# Designing a minibinder for a 2'-5' RNA ligase

The target is a 2'-5' RNA ligase from Pseudonocardiaceae.

Target sequence: MHALVVFFDAEADNAVRGLWRRIGTRSELPPHLTYAAAGTIGPKVRAELREDLSRLWLPDVWLHTLSATENTLQLGAIVDSELLAVHSAVHDVLAGRVKHPNAQHLPGNWVPHCTLLNGEDAEVKTAFAELHPITPIRAKAEEMAIVDTQTGAIDPLRNASTAPR

Starting binder: GESRYYVPSKNGNVLFQLKDAEGNRYLFYYRADKNRAYFLGKDKKLYPVEPKDFSEVLDALYEIVKNSGDEEFIKEFVELSEKIKKKQ

Structure prediction before any mutation:
Amino acid sequence: MHALVVFFDAEADNAVRGLWRRIGTRSELPPHLTYAAAGTIGPKVRAELREDLSRLWLPDVWLHTLSATENTLQLGAIVDSELLAVHSAVHDVLAGRVKHPNAQHLPGNWVPHCTLLNGEDAEVKTAFAELHPITPIRAKAEEMAIVDTQTGAIDPLRNASTAPR
Amino acid sequence: GESRYYVPSKNGNVLFQLKDAEGNRYLFYYRADKNRAYFLGKDKKLYPVEPKDFSEVLDALYEIVKNSGDEEFIKEFVELSEKIKKKQ
Repeated sequence: MHALVVFFDAEADNAVRGLWRRIGTRSELPPHLTYAAAGTIGPKVRAELREDLSRLWLPDVWLHTLSATENTLQLGAIVDSELLAVHSAVHDVLAGRVKHPNAQHLPGNWVPHCTLLNGEDAEVKTAFAELHPITPIRAKAEEMAIVDTQTGAIDPLRNASTAPR
Repeated sequence: GESRYYVPSKNGNVLFQLKDAEGNRYLFYYRADKNRAYFLGKDKKLYPVEPKDFSEVLDALYEIVKNSGDEEFIKEFVELSEKIKKKQ
């Protein structure tokens, strides 16, 4: 599966990695927020994304709320009007260009977040208890990239310096 | 200051992201499928813009754009603005 993500400034990145260390999370990818996901985002589509998204101003991300599902623990991002408009515009570029778009990341369905843990329900509950209460993290989105969620491969969309691991 | 914009590929939607010389940020997002627009200004609140008001809002934003010094962006902004106005 391929995902279109943003990575954060160094201070926010370090803060999230600090939370990861407290709960034992290991990840091949840096802390990130996912704008879109699909089964495949091919090389020609990536070239189009680089051109179309090159001038996009990425909104700040306020990682505000500790939240959980049965098998995930995450930092929920504050949803404001600029974040939603930018998210919609990103999907305007992706529409009809990707195979098997992930429905949870489509406009109208999106719950923006930074993942802290994927695990069993008991692991999630334990990690929640360890981290609560959290201090909100104000992050700048510094880089946009396509990631392969199985291999950890990162393909930057803006010839910016990057997202080293 | 720096002005920025994003142009969607093929569905006719347009997102303008602008910054004036004082650092204030503005957004104009046009959705072609609904013929609707939204404006975000200094108060960081999103306002719907009625089609009858598109020209007024776009003309006001042009004042920021013409002062950017970016001739390619100025040309692109005018072309996209005229397309939006023409649909009315």

All structures here are modelled, so every effect on binding is a prediction, not a measurement.

## The first strand and its surroundings

Q: Could you say whether mutating the binder's Ser9 to Thr, Lys19 to Asp and Glu76 to Asp is favourable?

A: No, it is predicted to be unfavourable. Asp19, on the second strand, still rests against target Trp57, and helical Asp76 keeps the salt bridge to target Arg55. Position 9 still only grazes the target. These contacts do not explain the decline, and the parent sequence, the best design so far, stays unchanged.

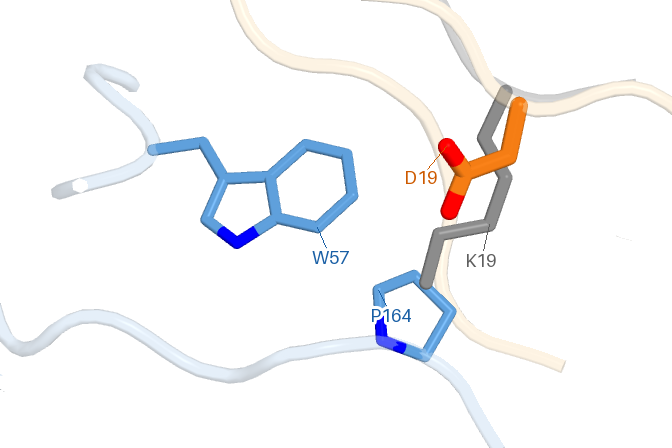
Lys19 to Asp near target Trp57 and Pro164, with the old side chain gray, the new one orange and target residues blue. Here and below, any dashes link polar atoms that lie close in one sampled model; a bond that most other predictions lack is treated as absent in the text.

Q: Does mutating Tyr5 to Arg, Ser9 to Glu and Leu46 to Phe strengthen the binder's hold?

A: No, predicted binding gets weaker. In the parent, Tyr5 lies against target Arg55 and hydrogen-bonds to it, while Leu46 meets target Ser81. The variant cannot be placed reliably, so repulsion between its Arg5 and target Arg55 is only a possibility.

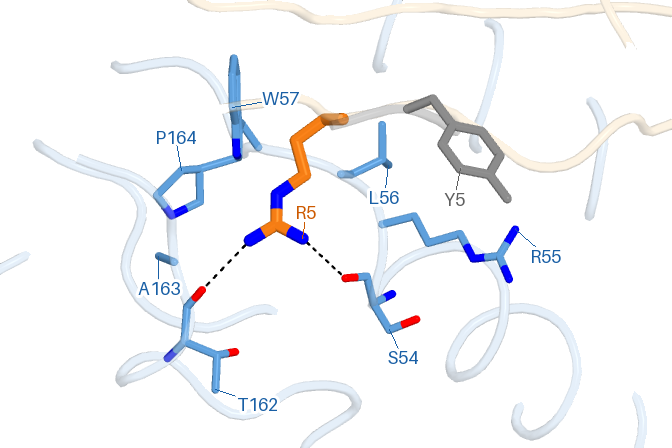
Tyr5 to Arg beside target Arg55, Leu56 and Trp57.

Q: Could Val7 to Asn, Ser9 to Asp and Asn11 to His boost the binder's affinity?

A: No, a large drop is predicted. The original Val7 and Ser9 brush target Asp52, and Asn11 brushes target Asp92. Another acid may be unwelcome near these carboxylates, though there is no dependable model of the complex to check.

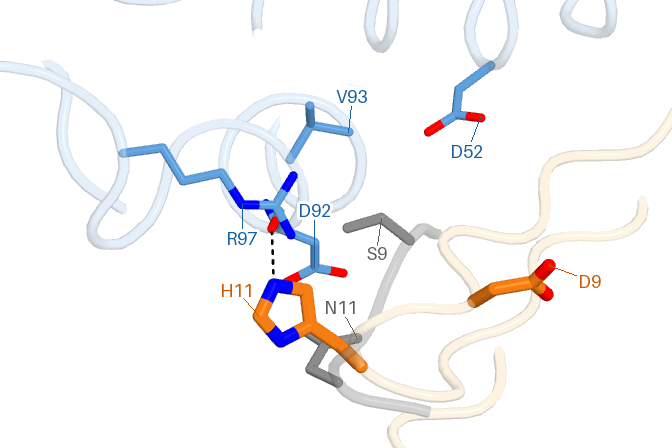
Asn11 to His and Ser9 to Asp near target Asp52, Asp92 and Arg97.

Q: Are Tyr5 to Asn, Leu46 to Ala and Phe73 to Asp worth making in the binder?

A: Probably, yes: a large gain in binding is predicted. Asn5 stays against target Arg55 without the tyrosine's hydrogen bond, Ala46 nearly lets go of target Ser81, and position 73 has no lasting contact before or after. Elsewhere, binder Tyr29 settles onto target Ala85 and Ala89, and binder Ser9 onto target Asp92. The smaller side chains may let the sheet seat better, but no single mutation can be credited. All three enter the parent sequence.

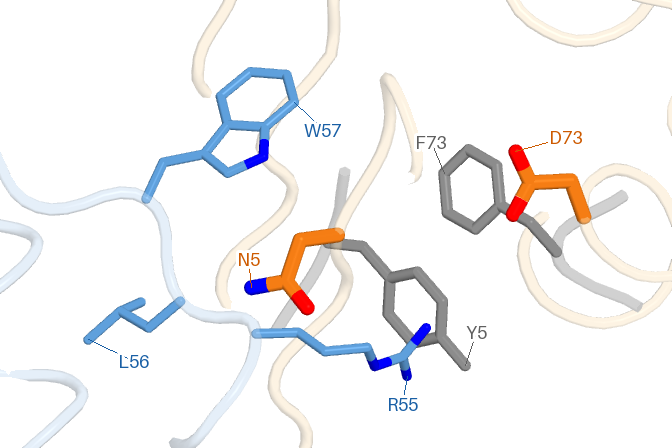
Tyr5 to Asn and Phe73 to Asp with target Arg55, Leu56 and Trp57.

## The face of the sheet

Q: What consequence do Glu2 to Ile, Ser9 to Glu and Arg25 to Phe have for the binder?

A: Predicted binding becomes much weaker, and the binder's placement is uncertain. In the parent, Ser9 sits against target Asp92, where a glutamate could be repelled. The step also replaces Arg25, whose positive charge may suit the target Trp57 ring it leans on.

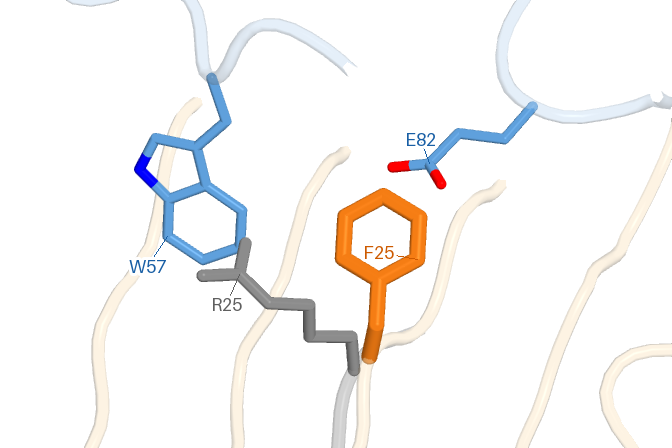
Arg25 to Phe, overlaid on the parent's pose, near target Trp57 and Glu82.

Q: Plainly, do Val7 to Asn and Leu15 to Tyr help or harm the binder?

A: They harm predicted binding severely, leaving no trustworthy bound arrangement. The parent's Leu15 nestles against target Val86 and Ala89, while its Val7 skims target Leu53, Leu56 and Val93. Both mutations bring polar groups to a greasy surface, which plausibly suits them poorly.

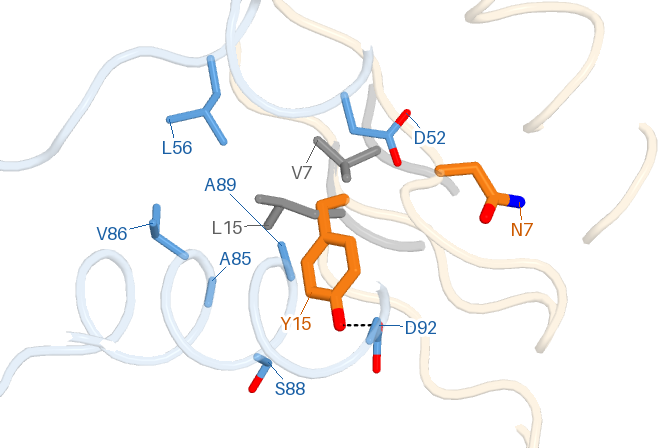
Leu15 to Tyr and Val7 to Asn near target Leu56, Val86 and Ala89.

Q: Could you say whether Glu2 to Met with Leu27 to Phe is a favourable change to the binder?

A: No, the prediction is strongly unfavourable. Position 2 loses its faint contact with target Arg55 and Trp57. On the third strand, Leu27 rests on target Ala85, whereas Phe27 also reaches target Ser81 and Glu82. Binder Tyr29 comes off target Ala89 and binder Leu40 off target Glu82, suggesting that the ring displaces its neighbours.

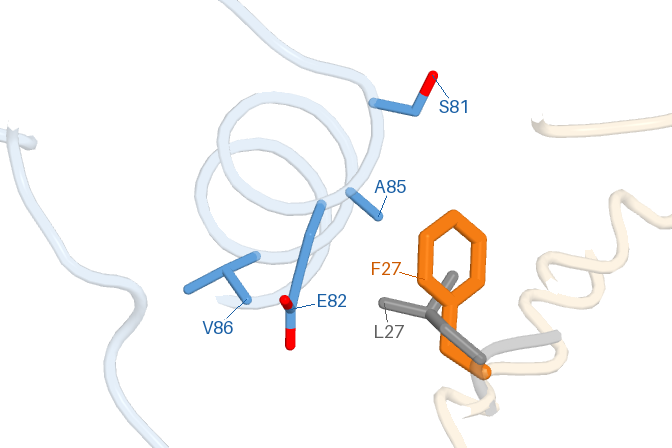
Leu27 to Phe beside target Ser81, Glu82 and Ala85.

Q: Do Glu2 to Lys, Val7 to Phe and Gln17 to Tyr strengthen the binder's grip?

A: No, computed binding gets far weaker. The parent's Gln17 lies against target Trp57 and hydrogen-bonds to its backbone. Tyrosine may be unable to reproduce that geometry, and Phe7 adds bulk, but with no reliable placement the cause stays open.

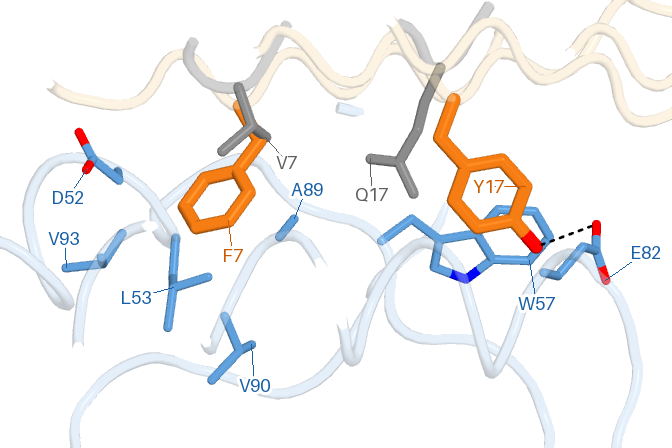
Val7 to Phe and Gln17 to Tyr near target Leu53, Trp57 and Val93.

Q: Could Arg25 to Tyr and Leu27 to Ala boost the binder's affinity?

A: No, they are expected to reduce it sharply. These third-strand positions normally meet target Trp57 and Ala85, respectively. The variant finds no convincing bound position; alanine may be too short to fill the leucine's space.

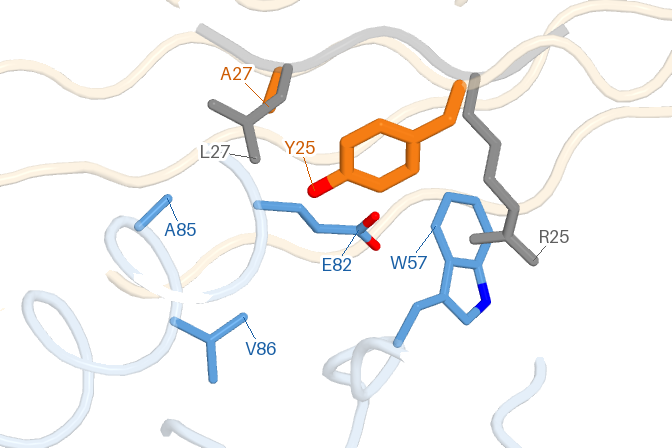
Arg25 to Tyr and Leu27 to Ala near target Trp57, Glu82 and Ala85.

Q: How about Val7 to Phe and Ala46 to Ser in the binder: are they worth it?

A: Probably not; binding is predicted to fall steeply. Where valine made only light contact, Phe7 presses on target Asp52, Leu56, Ala89 and Val93, and Ser46 adds a hydrogen bond to target Ser81. However, binder Leu15 and Tyr29 both lose target Ala89. The new contacts seem to come at the cost of more useful ones.

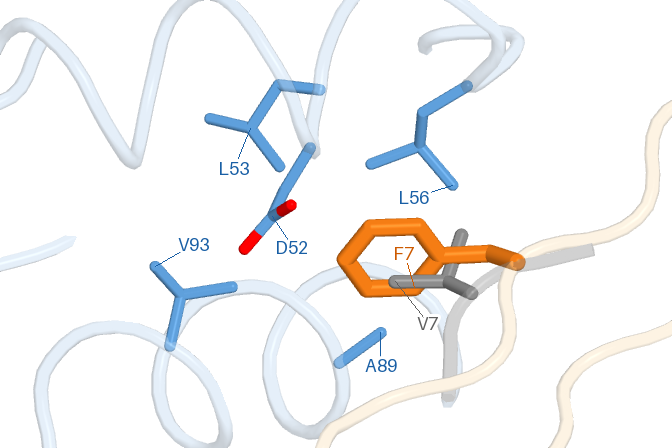
Val7 to Phe among target Asp52, Leu56, Ala89 and Val93.

Q: What do the binder mutations Leu15 to Tyr and Tyr29 to Ile do to binding?

A: It becomes much weaker in the prediction. Tyr15 hydrogen-bonds to target Ser88 and Asp92 but gives up target Val86. Ile29 keeps only target Ala85, losing the tyrosine's packing on target Ser88 and Ala89 and its hydrogen bond to target Asp92. New polar links, including a salt bridge from binder Arg31 to that aspartate, apparently cannot replace the original fit.

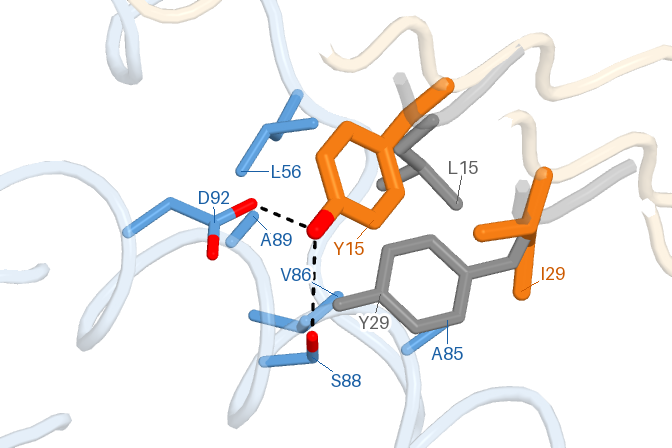
Leu15 to Tyr and Tyr29 to Ile near target Val86, Ser88, Ala89 and Asp92.

Q: Put simply, do Glu2 to Arg, Asn5 to Gln and Tyr29 to Asp help or harm the binder?

A: They harm its predicted binding. Arg2 only grazes the target, and Gln5 trades packing on target Arg55 for a backbone hydrogen bond. Asp29 retains only target Ala85. Replacing a hydrogen-bond donor with a negative charge near target Asp92 is a likely cost.

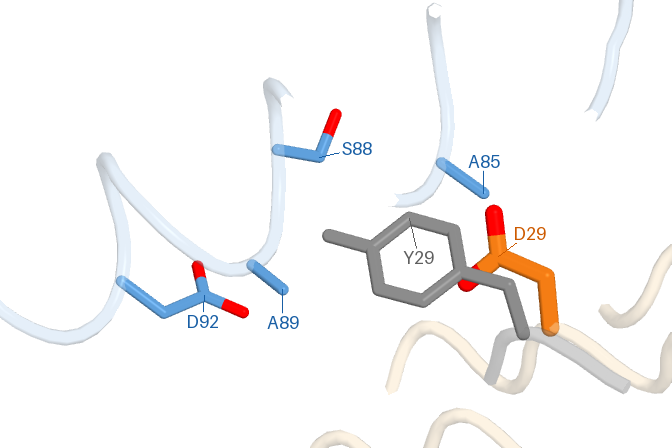
Tyr29 to Asp beside target Ala85, Ser88, Ala89 and Asp92.

## Around target Trp57 and Glu82

Q: Would you say Arg4 to Lys with Leu27 to Phe is favourable for the binder?

A: No, it is predicted to be very unfavourable. Position 4 stays at the fringe of target Trp57. Phe27 again spreads across target Ser81, Glu82 and Ala85, and binder Leu40 again loses target Glu82. The repetition points to crowding by the ring, although neither step tests it alone.

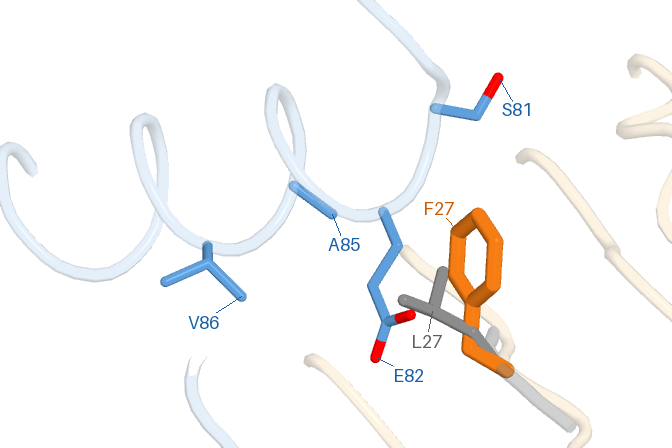
Leu27 to Phe with target Ser81, Glu82, Ala85 and Val86.

Q: Do Arg4 to Leu and Arg25 to Lys strengthen how the binder holds the target?

A: Yes, predicted binding strengthens. Leu4 lightly touches target Arg55 as well as Trp57, while Lys25 gives up the arginine's contact with that tryptophan. Binder Asp73 gains a salt bridge to target Arg55, perhaps helped by the removal of a nearby positive charge at position 4. The two effects cannot be separated, and both mutations join the parent sequence.

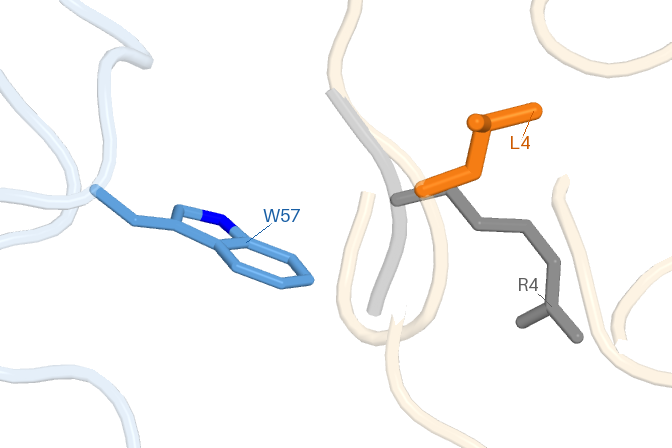
Arg4 to Leu beside target Trp57.

Q: Could Ser9 to Pro, Leu18 to Phe and Leu40 to Gly raise the binder's affinity?

A: No, a large reduction is expected. Pro9 loses target Asp92, and Gly40 has no side chain to cover target Ser81 and Glu82. Position 18 remains marginal to target Trp57. Proline and glycine also tend to destabilize strands, which may outweigh new contacts such as binder Lys10's salt bridge to target Asp52.

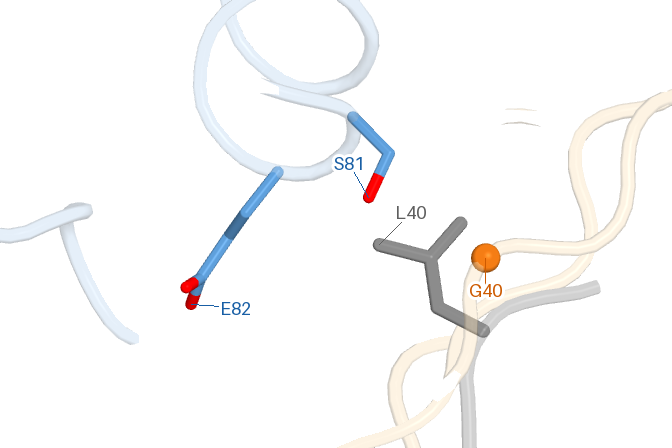
Leu40 to Gly near target Ser81 and Glu82.

## Around target Asp92

Q: Is it worth giving the binder Glu2 to Lys, Ser9 to Ala and Tyr38 to Leu?

A: Probably, yes; a gain in binding is predicted. Ala9 sits against target Asp92 as serine did, and Leu38 just reaches target Ser81 and Ala85, where tyrosine had no lasting contact. Lys2 comes close to target Arg55, a normally unfavourable pairing of like charges. The contacts do not clearly explain the gain. All three mutations pass into the parent sequence.

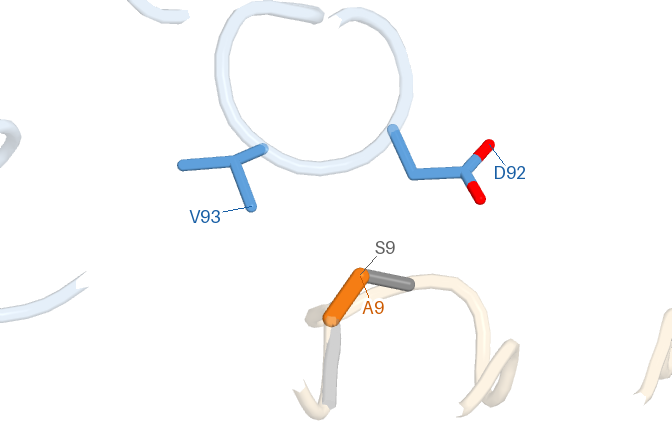
Ser9 to Ala beside target Asp92 and Val93.

Q: What follows from mutating the binder's Leu15 to Phe and Tyr29 to Leu?

A: Modelled binding becomes much weaker. Phe15 keeps the leucine's partners and adds target Leu56 and Ala85, but Leu29 hardly reaches the target helix and lacks a hydroxyl for target Asp92. Binder Asn11 also loses its hydrogen bond to that aspartate. Extra nonpolar contact at position 15 appears to be no substitute for the tyrosine.

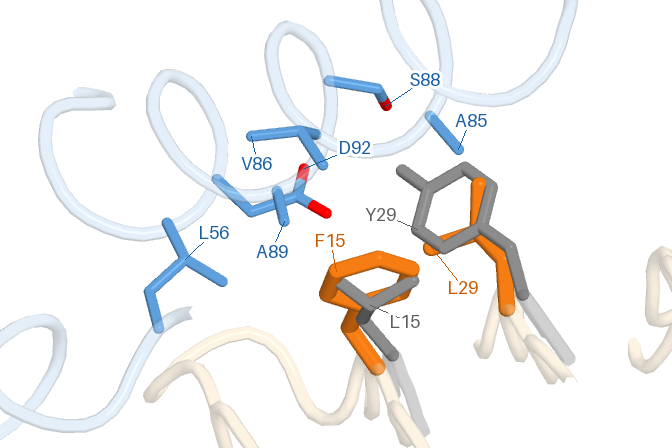
Leu15 to Phe and Tyr29 to Leu near target Leu56, Ala85, Ala89 and Asp92.

Q: In plain terms, do Lys2 to Trp, Lys10 to Glu and Tyr29 to Glu help or harm the binder?

A: They do great harm to predicted binding. Trp2 removes the like charge near target Arg55 without forming a stable contact, and Glu10 turns a like-charge pairing with target Arg97 into a salt bridge. Yet Glu29 keeps only target Ala85, and losing the tyrosine's ring and hydrogen bond probably outweighs the better charge matching.

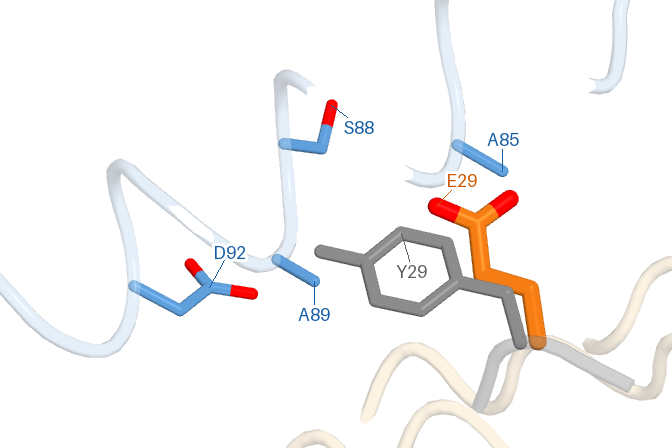
Tyr29 to Glu beside target Ala85, Ser88, Ala89 and Asp92.

## The whole interface

The best design comes from the sixteenth step and is predicted to bind far better than the start. It carries Glu2 to Lys, Arg4 to Leu, Tyr5 to Asn, Ser9 to Ala, Arg25 to Lys, Tyr38 to Leu, Leu46 to Ala and Phe73 to Asp.

Final binder: GKSLNYVPAKNGNVLFQLKDAEGNKYLFYYRADKNRALFLGKDKKAYPVEPKDFSEVLDALYEIVKNSGDEEDIKEFVELSEKIKKKQ

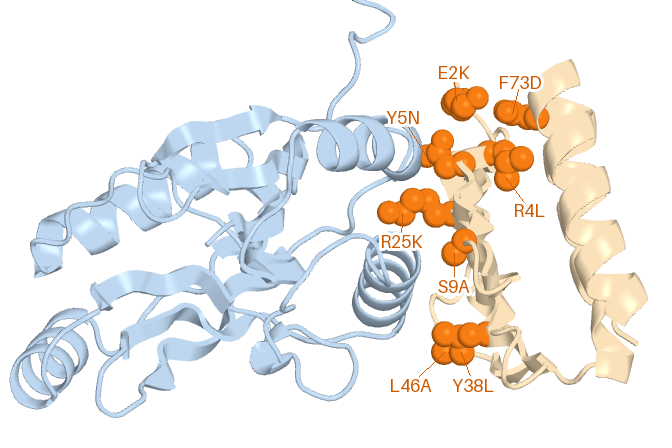
The final complex, with the target pale blue, the binder pale orange and side chains that differ from the start as orange spheres.

The predictions favour a sheet lying closely against the target helix from Ser81 to Val93. Binder positions 15, 27 and 40 suit leucine, covering target Ser81, Glu82, Ala85, Val86 and Ala89. Position 29 suits tyrosine, whose ring lies along the helix and whose hydroxyl reaches target Asp92. That aspartate also meets the binder's small Ala9 and accepts hydrogen bonds from binder Asn11 and Asn13.

At the target loop, the favoured design uses Asn5 and Gln17 to hydrogen-bond to the backbone of target Arg55 and Trp57. Binder Tyr6 and Asp73 also engage target Arg55, binder Lys19 rests on target Trp57, and in the final model binder Lys25 pairs with target Glu82.

Because mutations come in groups, the cautions are inferences. The predictions disfavour aromatic rings at binder positions 7, 15, 25 and 27, acids or proline at 9, stripping the side chains at 27 or 40, and replacing Tyr29. They favour preserving the central packing over adding hydrogen bonds or salt bridges at its expense.